# Minibinder designs for a Methanococcus maripaludis OB-fold protein

Target, a tRNA/helicase-type nucleic acid binding OB-fold protein, or possibly one domain of it: MYNLQKIGEIDQSLIENKIAIIGTVIGLENDENYDKLEIEDASGKIIISKDKSVKLTTGSRILAFGTLKITPKGLIIFSEAIVDISESSPKLLGKFMEKIKNYEI

Starting minibinder, 75 residues: MSSEENPGLNLVKQVLRVARRKGISLSDAEIFEKIIRFADRNPPEFEGFLERFRRGDPSERERVARELLREALKQ

A model of the two together, with the target as the first chain:
């Protein structure tokens, strides 16, 4: 079960946990097997790996699901799904997010 | 404090997984958009899916995701 996390609250205690985040792409780096994204929210920044088939630009807003891992370069989320929400209606998205908050445990 | 679980986001993730297994040609963004439109147009039905997903075992969660995907694709 994925837990929605503020990026600044992600630390070593969450390694191997399933994490969901919402944020903005502020950096892109191509790598041999996976691309890396730097994602920012109000609380912090984190690196996410993505499959090369997923196409994103800086400024894109995303909802990402993945597993937190530790690497020699630090904490990274290995993404399992990335949803580009940049063009989602802000009104519909906001209503949806409010609706699902009422079902948090 | 316990970790916060979010059944709504987990239902979304499960629908995306089901869609990939079924070979649906829509992107994750397109499927997500259809889900949020369904939820807006059909609040009691969507709330029913959320409650079933929250209470359900893995098999019921899979069935809910399949049903929501079917409904969302009508949008």

The site combined a strand surface (Leu63, Phe65, Glu80 to Asp84), a helix (Leu92 to Tyr103) and both ends of the target chain. The binder met it with an N-terminal loop and helices 1 to 3. All structures and binding changes here were computed from predicted interfaces, and none was measured.

## Helix 1 and the loop before it

The first design, Glu4Leu, Pro7Phe, Arg17Phe and Glu47Gln, ranked level with the start, which remained the current lead. Leu4 and Gln47 of the binder settled against target Tyr103, while position 7 traded that ring for target Met1. Phe17 found no steady partner.

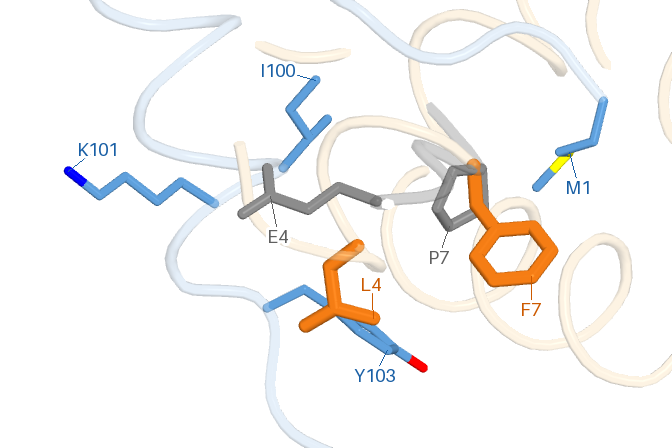
Glu4Leu and Pro7Phe near target Met1 and Tyr103, with the old binder laid onto the new pose, old side chains gray, new ones orange and target residues blue. Dashes in these pictures mark polar contacts in a single prediction; the discussion ignores those that don't recur across predictions.

Lys13Leu alone was predicted to improve binding and became the current lead. Leucine kept the lysine's contacts with target Tyr2 and Phe65 and exchanged Ala81 for Glu80, while binder Arg17 gained a salt bridge to Glu80. A nonpolar side chain probably suited the aromatic rings better than a charged one.

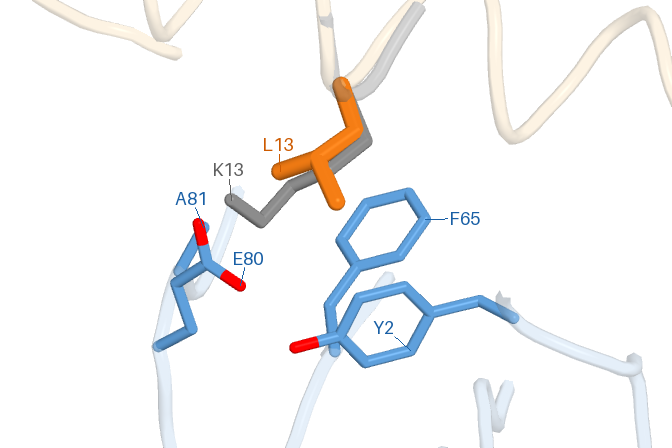
Lys13Leu with target Tyr2, Phe65, Glu80 and Ala81.

Pro7Asp, Leu9Ile, Arg17Met and Arg37His left predicted affinity about the same and were not kept. Ile9 held target Leu63 and Phe65 but no longer reached Leu4, Met97 or Ile100. Met17 gave up the Glu80 salt bridge, yet also removed a positive charge near target Lys18. New contacts, such as His37 against target Leu92, may have offset the losses.

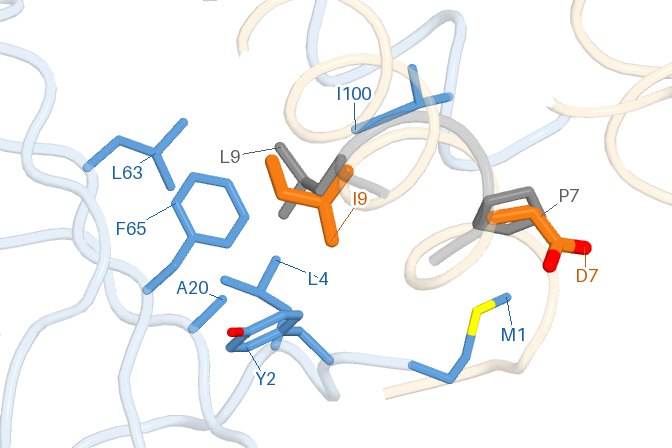
Leu9Ile and Pro7Asp with target Met1, Leu4, Leu63, Phe65 and Ile100.

## Helix 2 and the target helix

Glu4Lys with Ile36Asp was strongly disfavored by the calculation. Position 4 had little contact before or after. Ile36 had rested on target Leu92 and Phe96, whereas aspartate touched only Leu92. The likely cost was placing a carboxylate, which prefers water, against a hydrophobic surface.

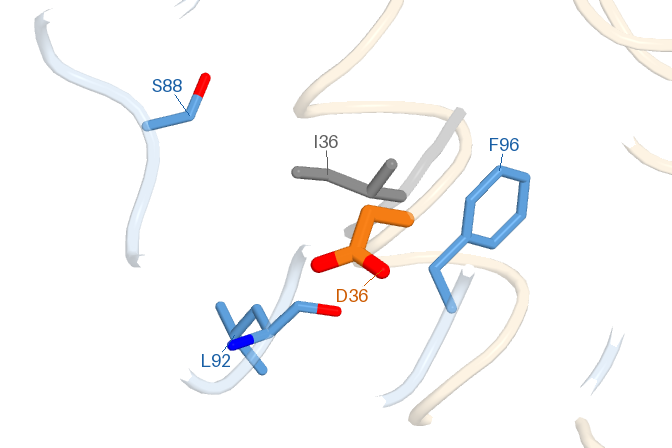
Ile36Asp with target Ser88, Leu92 and Phe96.

A design with Glu4Asp, Phe32Pro, Asp40Pro and Leu50Gln ranked far lower than the current lead. Phe32 had filled a patch formed by target Leu63, Val83, Ile85, Leu93 and Phe96, of which proline reached only Val83. Pro40 lost the salt bridge to target Lys95. Both prolines could also have strained helix 2, so no single swap could be blamed.

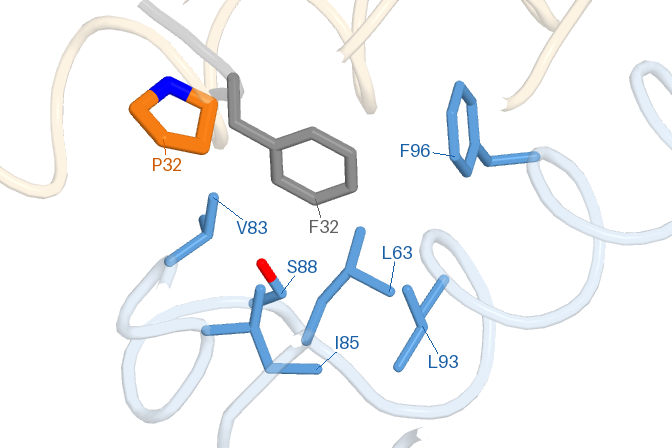
Phe32Pro with target Leu63, Val83, Ile85, Leu93 and Phe96.

Predicted affinity increased with Glu4Pro and Ile36Met, and both were carried forward. The longer, flexible methionine kept target Leu92 and Phe96 and extended to Leu93. Pro4 lay against target Met1, where the glutamate had only brushed the surface. Either nonpolar contact could have contributed.

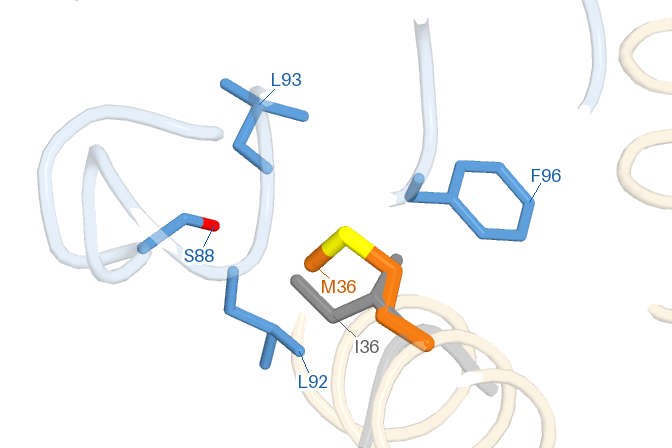
Ile36Met with target Leu92, Leu93 and Phe96.

## The N-terminal loop and the interface rim

Asn6Ser with Glu33Asp made no clear difference to the ranking, and the current lead stayed. Position 6 touched the target only lightly in either form. The shorter Asp33 lost the hydrogen bond to target Ser88, apparently at little cost.

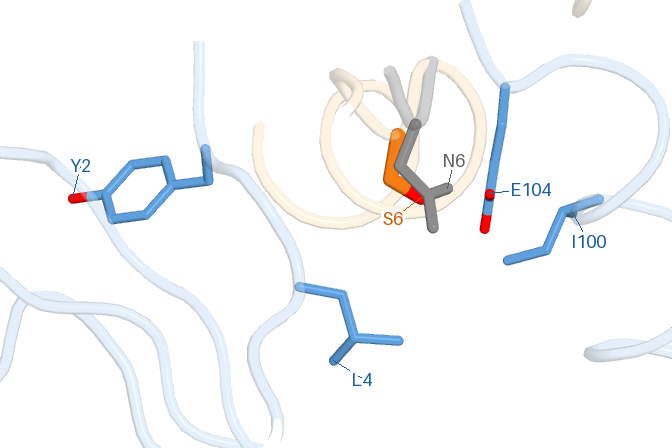
Asn6Ser with target Tyr2, Leu4, Ile100 and Glu104.

The calculation favored Ser2Ile, Glu5Ile, Asn6Ser and Glu51Arg together, making this design the current lead. Unlike the loosely placed glutamate, Ile5 nestled against target Met1 and formed a backbone hydrogen bond with Ile105. Binder Ser3 and Pro4 gained hydrogen bonds to the backbone of target Leu4 and to Asn3, respectively, and Arg51 lay along target Tyr103. Ile2 and Ser6 made only glancing contact. A better seated loop was a plausible cause, though no swap was isolated.

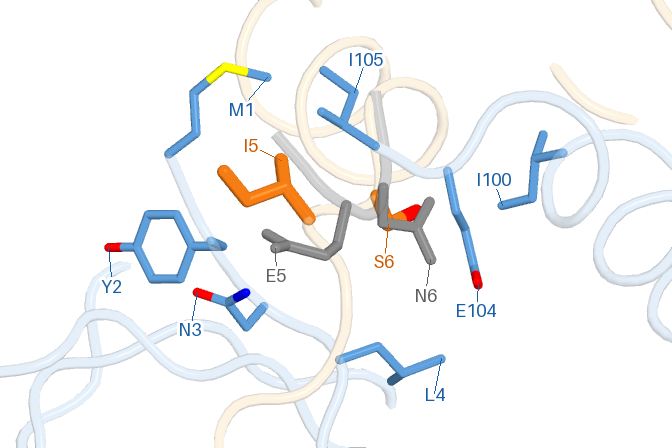
Glu5Ile and Asn6Ser with target Met1, Asn3, Leu4, Glu104 and Ile105.

With Ile5Gln, Ser6Gly, Leu13Ile and Met36Asn, the protein was expected to be a much weaker binder. Gln5 lost target Met1 and Ile105, and binder Ser3 lost hydrogen bonds to target Asn3, Leu4 and Gln5, perhaps because glycine loosened the loop. The short, polar Asn36 no longer reached target Leu93. Ile13 kept the same partners as leucine.

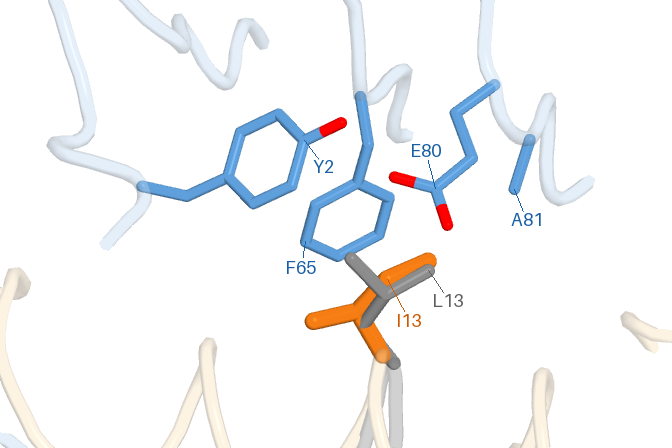
Leu13Ile with target Tyr2, Phe65 and Glu80.

On its own, Glu33Asp ranked about even with the current lead and was not adopted. The hydrogen bond to target Ser88 disappeared again, supporting the inference that it contributed little.

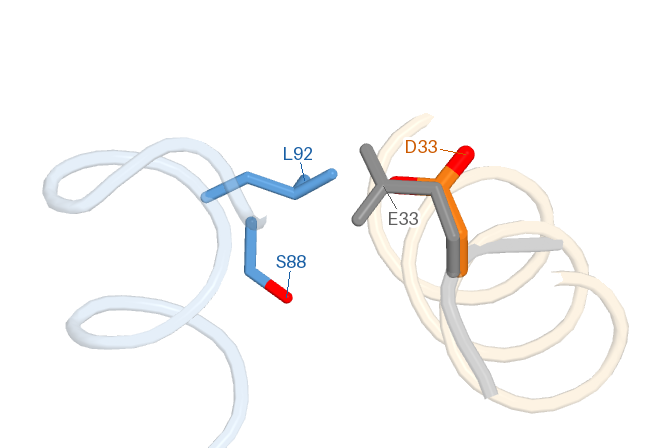
Glu33Asp with target Ser88 and Leu92.

## Helix 3 and its neighbors

Leu50Asn was predicted to impair binding. Leucine had spanned target Ile100 and Tyr103, but asparagine kept only the tyrosine, and some contacts of the binder's N-terminal loop were lost too. An amide was probably a poor cover for this nonpolar spot.

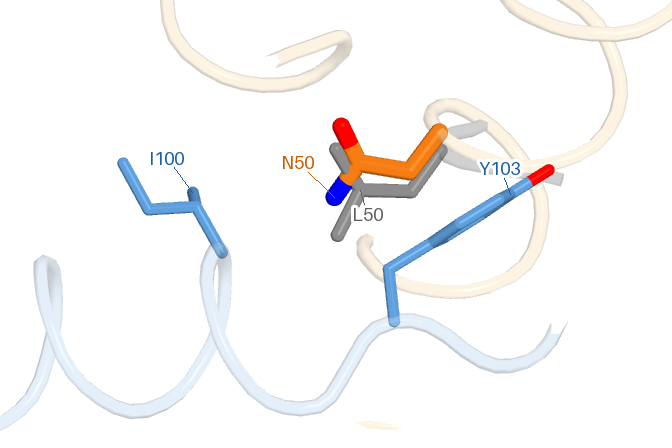
Leu50Asn with target Ile100 and Tyr103.

Asp28Lys and Phe46Leu were neither favored nor disfavored, so the current lead stood. Lys28 moved into closer contact with target Ala81 and Val83. Leu46 kept target Lys99 but withdrew from Phe96 and Ile100, a loss with surprisingly little effect.

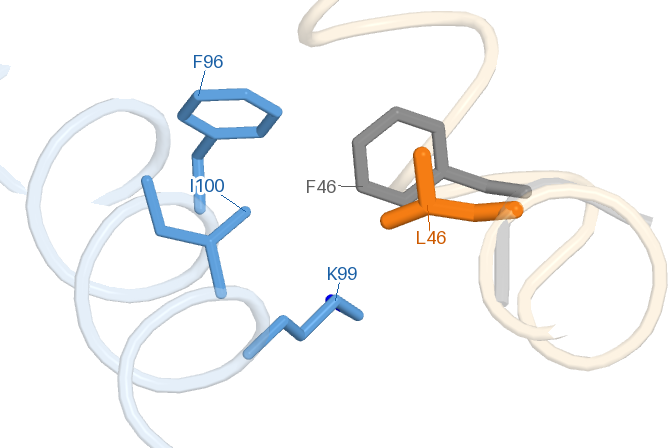
Phe46Leu with target Phe96, Lys99 and Ile100.

The combination of Leu13Met, Leu50Asn, Phe53Trp and Arg54His ranked lower. Met13 added target Ala81 to the leucine's contacts, and Trp53 stayed on target Met1. Asn50 again missed target Ile100, and His54 lost target Tyr103. Leu50Asn had already been disfavored alone and could have accounted for the decline.

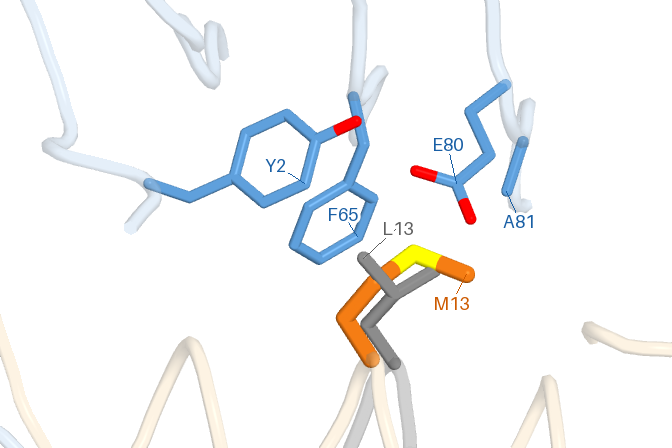
Leu13Met with target Tyr2, Phe65, Glu80 and Ala81.

## Around the target's termini and strands

Predicted affinity decreased with Asn10Ala and Arg17Lys. Lysine preserved the salt bridge to target Glu80. Alanine still touched target Met1 but lost Tyr2, including the hydrogen bond that the asparagine had made to its backbone. That loss seemed the likelier cause.

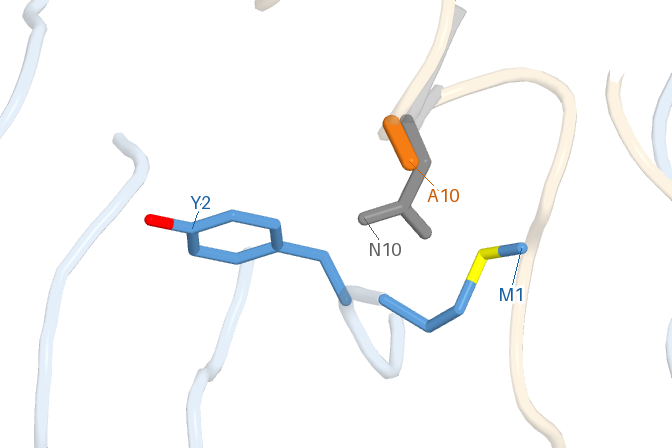
Asn10Ala with target Met1 and Tyr2.

Asp28Lys by itself left the ranking essentially unchanged and was not kept. The lysine again leaned on target Ala81 and Val83, while binder Arg20 lost its hydrogen bond to the backbone of target Glu80. This neutral result suggested that Phe46Leu had been tolerated earlier, with no hidden rescue by the lysine.

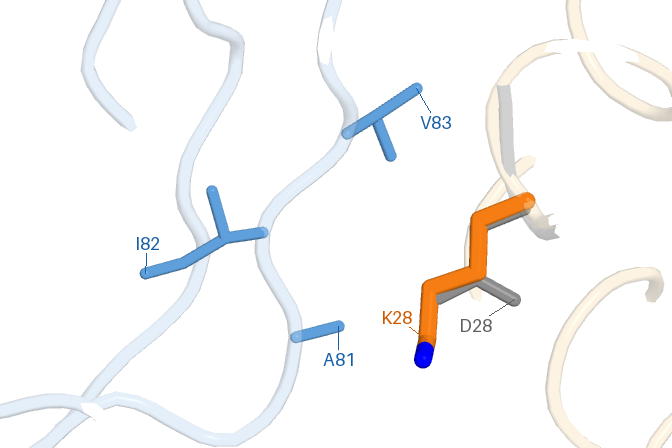
Asp28Lys with target Ala81, Ile82 and Val83.

Leu9Phe, Glu47Asp, Leu50Phe and Phe53Tyr were predicted to impair binding severely. Phe9 had the same target neighbors as leucine, and Asp47 even added a salt bridge to target Lys99. However, Phe50 lost target Ile100, Tyr53 lost Met1, and the loop shed hydrogen bonds to target Asn3 and Ile105. The larger side chains may have nudged the binder out of place.

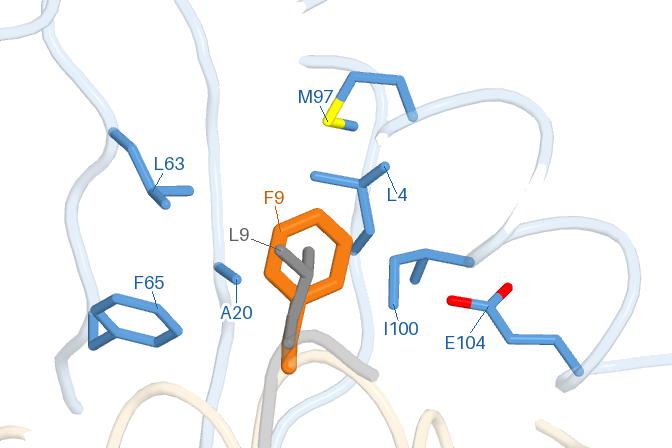
Leu9Phe with target Leu4, Leu63, Phe65, Met97 and Ile100.

Leu13Pro, Ile35Val, Glu47Tyr and Arg51Asn ranked far below the current lead. Pro13 retained target Tyr2 and Phe65 but lost Glu80, and a proline within helix 1 could have distorted it. Val35 stayed on target Phe96. Tyr47 lost the glutamate's hydrogen bond to target Tyr103, Asn51 only grazed that ring, and binder Ile5 lost its backbone bond to target Ile105.

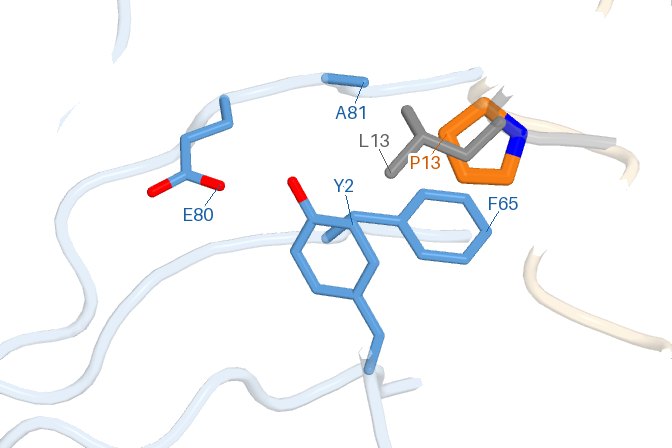
Leu13Pro with target Tyr2, Phe65 and Glu80.

## The complete interface

The best design carried Ser2Ile, Glu4Pro, Glu5Ile, Asn6Ser, Lys13Leu, Ile36Met and Glu51Arg. It ranked far higher than the start, and its interface was predicted with confidence.

Final sequence: MISPISPGLNLVLQVLRVARRKGISLSDAEIFEKIMRFADRNPPEFEGFLRRFRRGDPSERERVARELLREALKQ

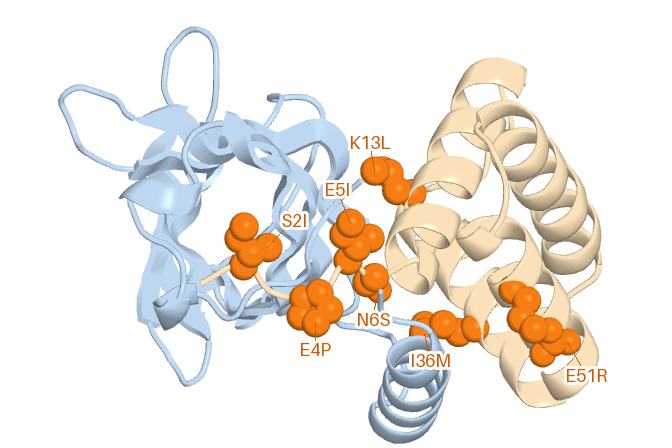
The final complex, with the target pale blue, the binder pale orange and side chains that differ from the start as orange spheres.

The predictions favored nonpolar coverage of the target's strands and helix. The clearest evidence, from single swaps, was for leucine at binder position 13, against target Tyr2 and Phe65, and at 50, against target Ile100 and Tyr103. Combined swaps pointed to Phe32 over target Leu63, Val83 and Leu93, and to a long hydrophobic residue such as Met36 over target Leu92, Leu93 and Phe96. An aliphatic residue appeared to suit binder position 9, beside target Leu63 and Phe65.

At the target's termini, the favored design had Pro4 and Ile5 in a loop held by hydrogen bonds, with Asn10 bonded to the backbone of target Tyr2. Binder positions 17, 28, 33 and 46 tolerated the changes seen in neutral designs, so extra contacts there were no guarantee of gain. The calculation disfavored designs with short polar or charged residues at 36 or 50, prolines at 13, 32 or 40, or combined bulkier rings at 9, 50 and 53.